# Substitutions in a minibinder against adenine phosphoribosyltransferase

The target is adenine phosphoribosyltransferase from leotiomyceta.

Target sequence: MSQHTASTSPDASSTTQVAGHPSSATSRAAELASLKVKLRGALRQFPDFPSPGILFEDILPIFSDHSTHEALVRCLELHILETLADEKPDVIVGLEARGFLMGPSLALKLGAGFVPVRKRGKLPGPCETQGYEKEYGQDFFQMQSDAIKPGQKVIVIDDIIATGGSAYAAGELIKKMGGNVLGFVFLLELEFLHGRDKLSAPVHTLLTGQETKA

Starting binder sequence: MSSSERAERLLKRILHLERDLALLLYIFEEGGGSKKRTRDIKRLLRELKRIRKELRRLMRGPEPPDRGDVEYLRRRVDRAEREAMEVVKAPNN

Every structure and outcome here comes from computation, not from measurement.

## Valine in place of Asp20

What does a hydrophobic side chain do here in the binder's first helix?

Computed binding goes down sharply. Binder Asp20 rests against target Leu190 and Phe192, but with valine no reliable complex emerges. Despite those nonpolar neighbours, the position may need aspartate's charge, or may not tolerate branching near the backbone.

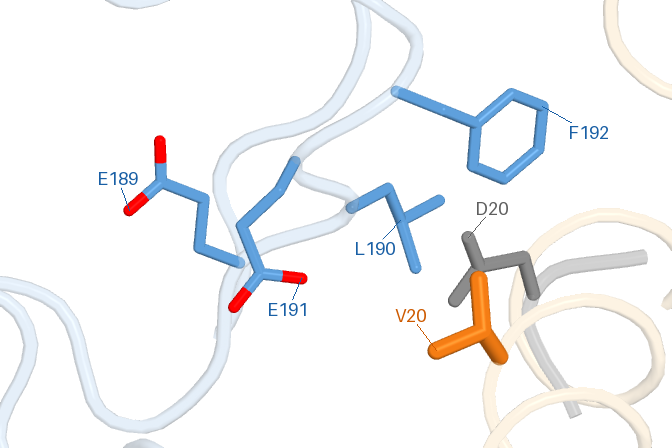
Valine (orange) in place of Asp20 (gray), with target residues in blue, including Leu190 and Phe192. Each close-up shows one of several predicted models, with close polar atoms joined by dashes; the text goes by what most predictions agree on, which may be fewer bonds.

## Glutamine in place of Lys42

Does this positive charge in the second helix matter?

The ranking hardly moves, so lysine stays. Either residue only grazes target Ser51, which suggests the charge contributes little. Binder Ala22 loses its packing against target Phe56 at no evident cost.

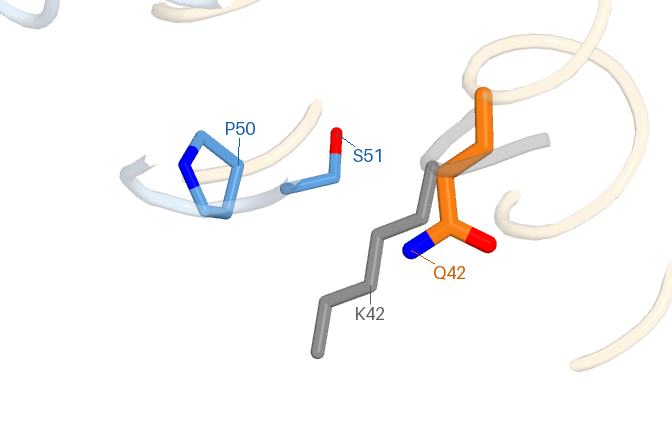
Glutamine in place of Lys42, near target Pro50 and Ser51.

## Valine in place of Arg19, asparagine in place of Ile27

How does the first helix take these two substitutions?

The variant ranks worse and cannot be placed with confidence. Binder Arg19 forms a salt bridge with target Glu57, and binder Ile27 meets target Ile160. Valine lacks the charge and asparagine is polar, so either could be responsible.

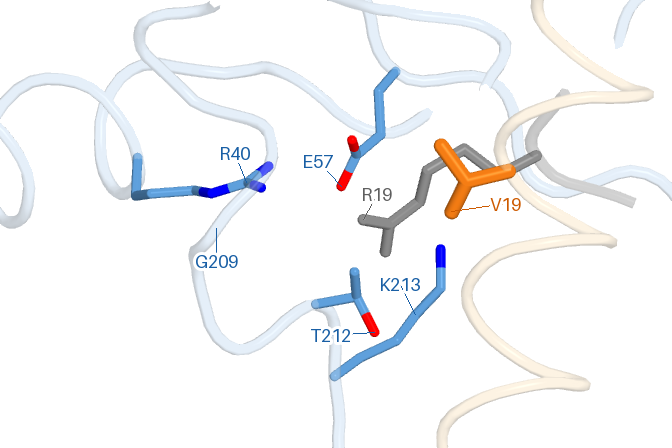
Valine in place of Arg19, near target Glu57 and Gly209.

## Threonine in place of Asp20, phenylalanine in place of Leu23

Will a hydroxyl and a ring suit adjacent helical turns?

This is expected to be a much weaker binder, with no dependable pose. Both original residues lean on target Leu190, where a branch or a bulky ring might fit poorly.

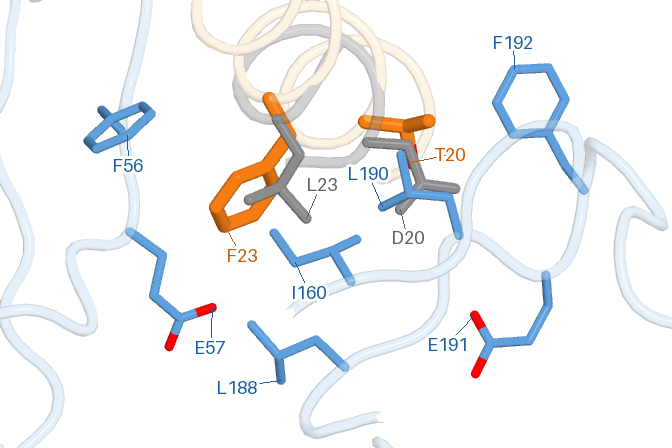
Threonine in place of Asp20 and phenylalanine in place of Leu23, around target Leu188 and Leu190.

## Leucine in place of His16

What follows from trading a polar ring for an aliphatic chain?

The modelled interface improves, and this becomes the working design. Histidine's hydrogen bond to target Gln210 disappears, and leucine merely brushes target Glu191. Farther along the first helix, binder Leu25, Tyr26 and Glu29 gain packing against target Ile54, Phe49 and Pro50 respectively, while binder Ala22 and Leu23 lose some. Leucine favors helices and may help this one settle differently.

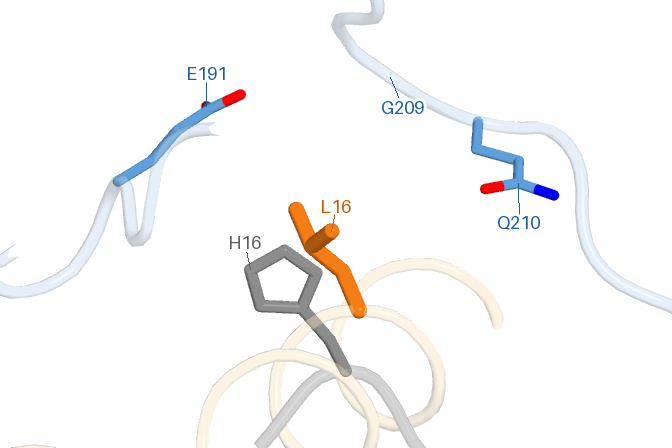
Leucine in place of His16, near target Glu191 and Gln210.

## Methionine in place of Leu17, glycine in place of Ala22 and Lys49

How does the binder respond to more flexible residues?

It ranks far worse. Leucine's contact with target Phe192 goes, and methionine finds no lasting partner. Binder Ala22 and Lys49 make little contact here, so any harm from the glycines may come from loosening their helices.

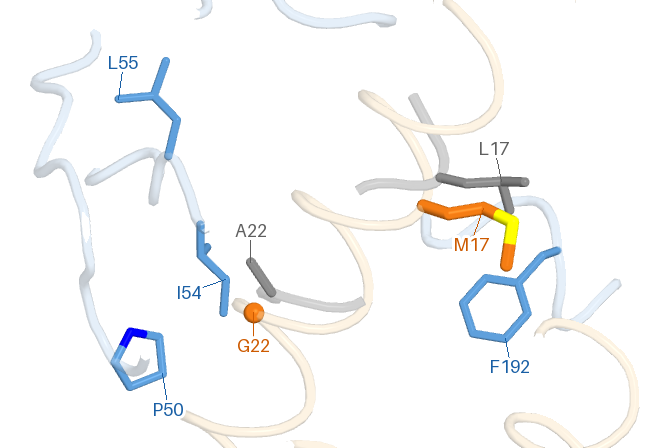
Methionine in place of Leu17 and glycine in place of Ala22, with target Phe192 and Ile54.

## Tyrosine in place of Leu25, valine in place of Glu29, arginine in place of Ala84

What happens when the first and third helices change together?

The modelled interface deteriorates badly. Tyrosine keeps target Pro50 but trades Ile54 for Phe49, and valine loses glutamate's contacts with target Pro50 and Ser51. Arginine still meets target Phe192, yet binder Leu17 and Leu21 lose that ring, perhaps crowded away.

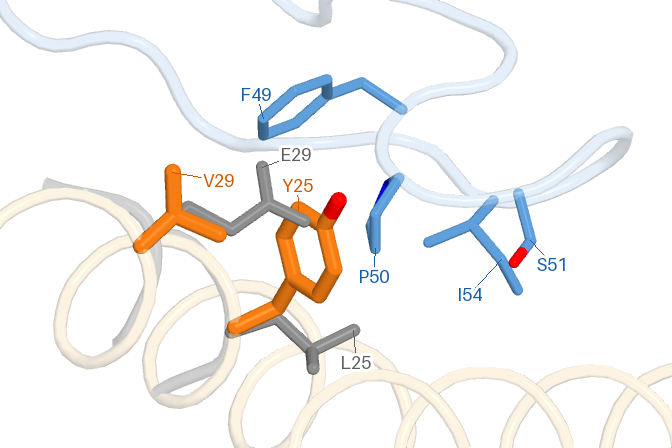
Tyrosine in place of Leu25 and valine in place of Glu29, beside target Phe49, Pro50 and Ser51.

## Alanine in place of Gly33, lysine in place of Arg37, glutamine in place of Met85

What do modest substitutions in a loop and two helices add up to?

Computed binding goes up, and all three enter the working design. The loop alanine lies against target Tyr136, which glycine only skims. Lysine joins it there, giving up arginine's hydrogen bond to the backbone of target Glu135. Where methionine makes only faint contact, glutamine presses on target Phe192 and hydrogen-bonds to its backbone. Their individual contributions cannot be separated.

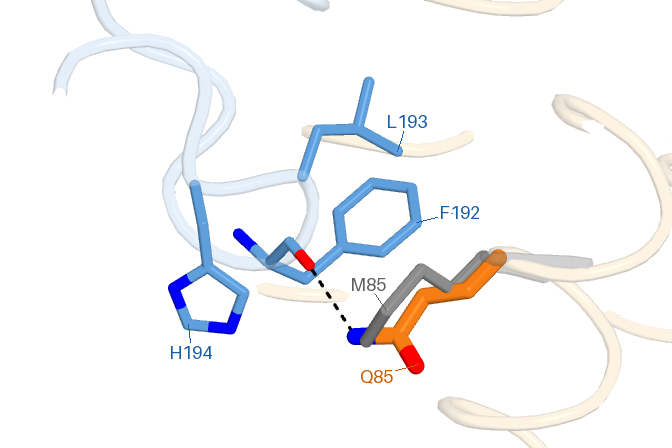
Glutamine in place of Met85, beside target Phe192, Leu193 and His194.

## Lysine in place of Leu24, isoleucine in place of Ala33, methionine in place of Lys49

How does relocating a charge and enlarging the loop residue play out?

The combination is predicted to destabilize the complex severely, leaving its arrangement uncertain. Binder Leu24 touches target Glu135 and Leu190, and burying lysine there may be costly despite the nearby acid. Methionine also cannot reproduce lysine's hydrogen bond to the backbone of target Gly53.

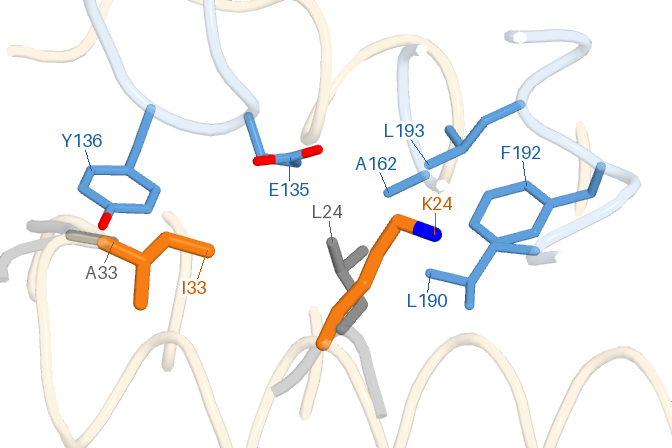
Lysine in place of Leu24 and isoleucine in place of Ala33, overlaid on the earlier pose near target Tyr136 and Leu190.

## Arginine in place of Lys12

Does the choice of basic residue matter early in the first helix?

Computed binding is essentially unchanged, and lysine remains. It has no consistent target partner, and arginine only just reaches target Thr212, as befits a peripheral position.

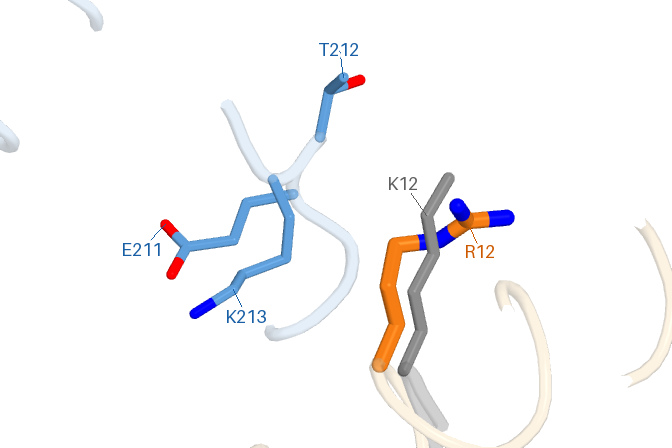
Arginine in place of Lys12, near target Thr212.

## Glycine in place of Leu23, alanine in place of Leu24, phenylalanine in place of Tyr26

What comes of trimming three side chains?

A far weaker binder is expected, and no convincing pose appears. The two leucines together cover target Phe56, Glu135, Ile160 and Leu190. Losing that packing probably matters more than losing tyrosine's hydroxyl, though this trial cannot tell.

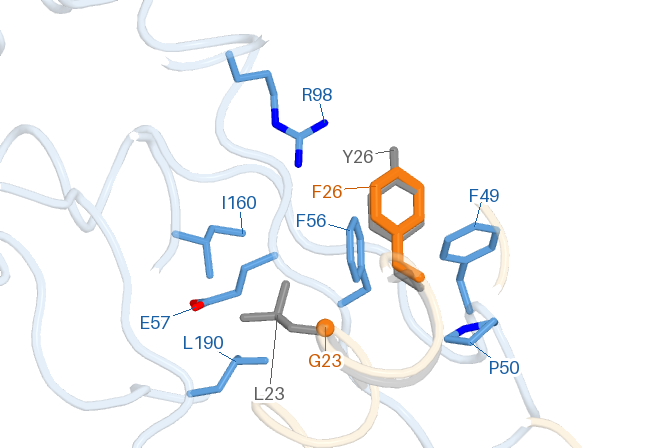
Glycine in place of Leu23 and phenylalanine in place of Tyr26, near target Phe49, Phe56 and Ile160.

## Valine in place of Asp20, tyrosine in place of Lys37, phenylalanine in place of Leu45

How does valine fare alongside two new aromatic residues?

The design ranks far worse, with no trustworthy placement. Binder Lys37 and Leu45 contact target Tyr136 and Ile54 respectively, but rings there cannot be judged, since the earlier trial suggests valine alone could explain the drop.

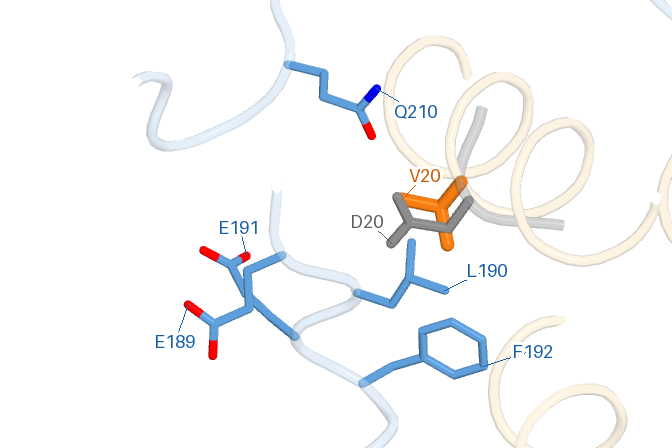
Valine in place of Asp20, near target Leu190, Phe192 and Gln210.

## Methionine in place of Glu29, isoleucine in place of Leu45

What does the target loop around Pro50 make of these residues?

The pair is predicted to stabilize the complex and joins the working design. Methionine retains glutamate's contact with target Pro50 without its hydrogen bond to target Ser51. Isoleucine, like leucine, sits against target Ile54. A nonpolar chain may suit the proline ring better, but neither substitution is tested alone.

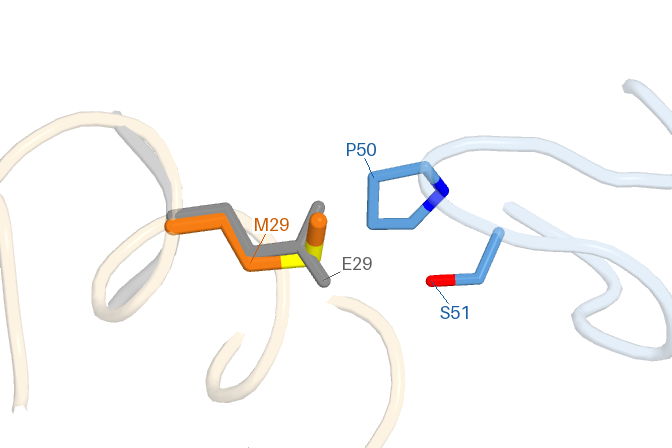
Methionine in place of Glu29, beside target Pro50 and Ser51.

## Asparagine in place of Leu15, isoleucine in place of Gly31, leucine in place of Ala33

What is the effect of a polar helix residue plus bulk around the binder's loop?

Computed binding goes down, although asparagine gains contacts with target Glu211 and Thr212. Both bulky residues touch target Tyr136, but glycine's backbone hydrogen bond to it is lost, as is packing by binder Leu23 and Phe28. The loop region may fit best with small residues.

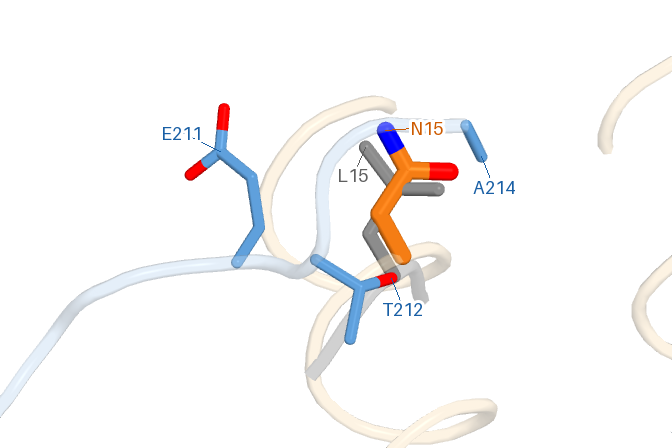
Asparagine in place of Leu15, near target Glu211 and Thr212.

## Threonine in place of Asp20

What does threonine do on its own?

The modelled interface deteriorates greatly. Threonine keeps target Leu190 but loses Phe192. Binder Arg19 also loses its hydrogen bond to the backbone of target Glu189, and binder Leu23 leaves target Ile160. Threonine and valine are both uncharged and branched near the backbone, so either property may be at fault.

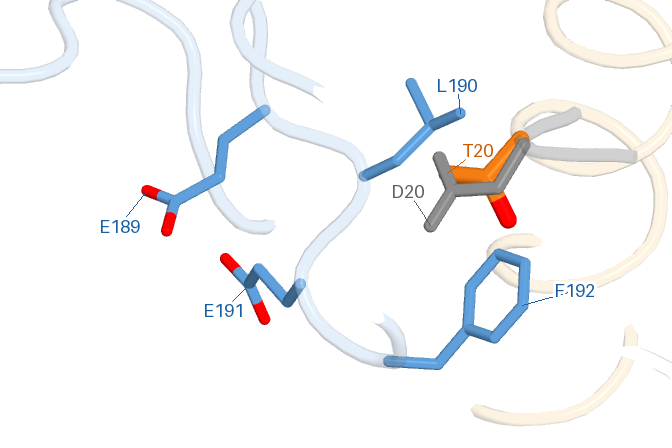
Threonine in place of Asp20, beside target Leu190 and Phe192.

## Phenylalanine in place of Leu24, asparagine in place of Phe28, glutamate in place of Lys37

Where does shifting a ring and reversing a charge lead?

The variant ranks much worse. Phenylalanine holds target Leu190 but not Glu135, while asparagine and glutamate largely surrender their predecessors' packing on target Glu135 and Tyr136. The new acid may also repel that target glutamate.

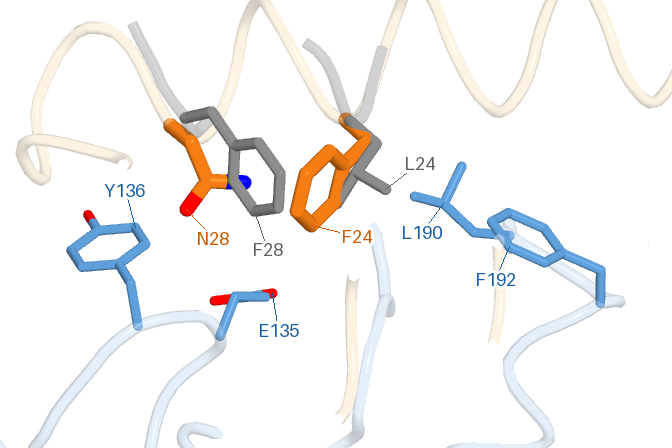
Phenylalanine in place of Leu24 and asparagine in place of Phe28, near target Glu135, Tyr136 and Leu190.

## Leucine in place of Arg19, arginine in place of Ala84, phenylalanine in place of Asn92

What if two polar residues turn hydrophobic and an alanine grows?

Computed binding falls steeply, and the pose is unresolved. Leucine cannot form arginine's salt bridge to target Glu57, nor phenylalanine asparagine's hydrogen bond to the backbone of target Tyr136. The new arginine may also crowd target Phe192.

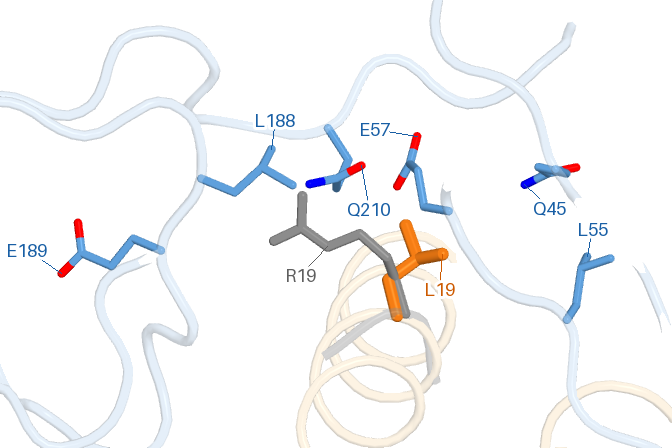
Leucine in place of Arg19, overlaid on the earlier pose near target Glu57 and Glu189.

## Methionine in place of Leu23

How does an unbranched hydrophobic chain compare here?

It ranks about level, so the working design keeps leucine. Methionine retains target Leu190 and exchanges Phe56 and Ile160 for Glu57 and Leu188, apparently an even trade.

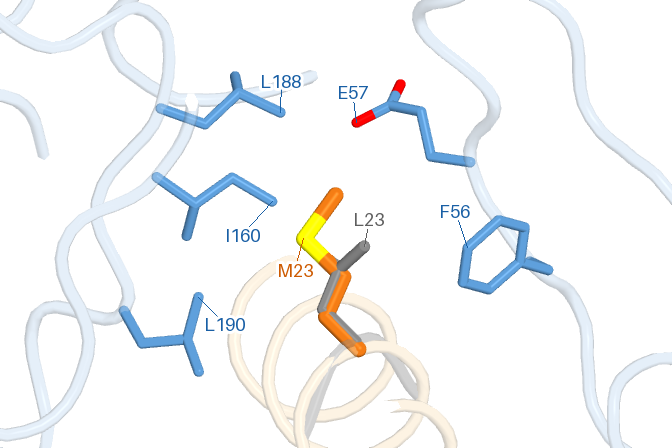
Methionine in place of Leu23, among target Phe56, Glu57, Leu188 and Leu190.

## What this target wants from a binder

The best design overall carries Leu16, Met29, Ala33, Lys37, Ile45 and Gln85. It ranks far better than the start, and its interface is predicted with confidence.

Final sequence: MSSSERAERLLKRILLLERDLALLLYIFMEGGASKKKTRDIKRLIRELKRIRKELRRLMRGPEPPDRGDVEYLRRRVDRAEREAQEVVKAPNN

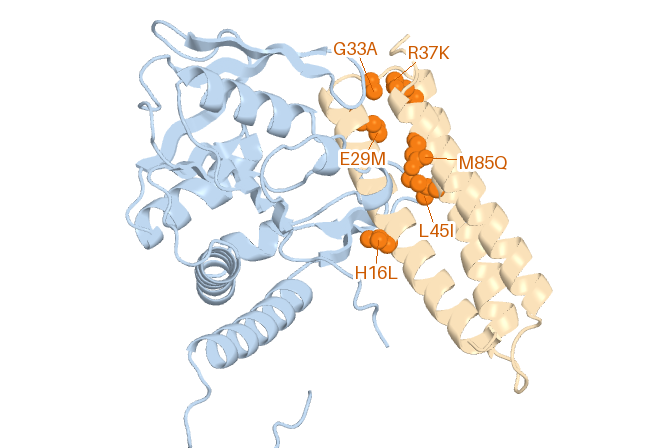
The final complex, with the target pale blue, the binder pale orange and the substituted side chains as orange spheres.

The predictions favor a largely hydrophobic face on the binder's first helix. Its Leu17 and Leu21 meet target Phe192, and its Leu23 and Leu24 meet target Leu190, with methionine acceptable at position 23. Binder Leu25, Tyr26 and Met29, helped by Ile45 from the second helix, cover the target's nonpolar residues between Phe49 and Phe56. Leucine is preferred to histidine at binder position 16.

Among polar residues, they favor binder Asp20 beside target Leu190 and Phe192, binder Arg19 paired with target Glu57, and the amides of binder Gln85 and Asn92 bonded to the target backbone. Around target Tyr136, they favor binder Phe28 and Lys37 with the small Gly31 and Ala33.

The clearest thing to avoid is valine or threonine at binder position 20. Less certainly, because these substitutions come in groups, the predictions also disfavor new glycines within helices, shrinking or charging the central leucines, removing Arg19, and arginine in place of Ala84.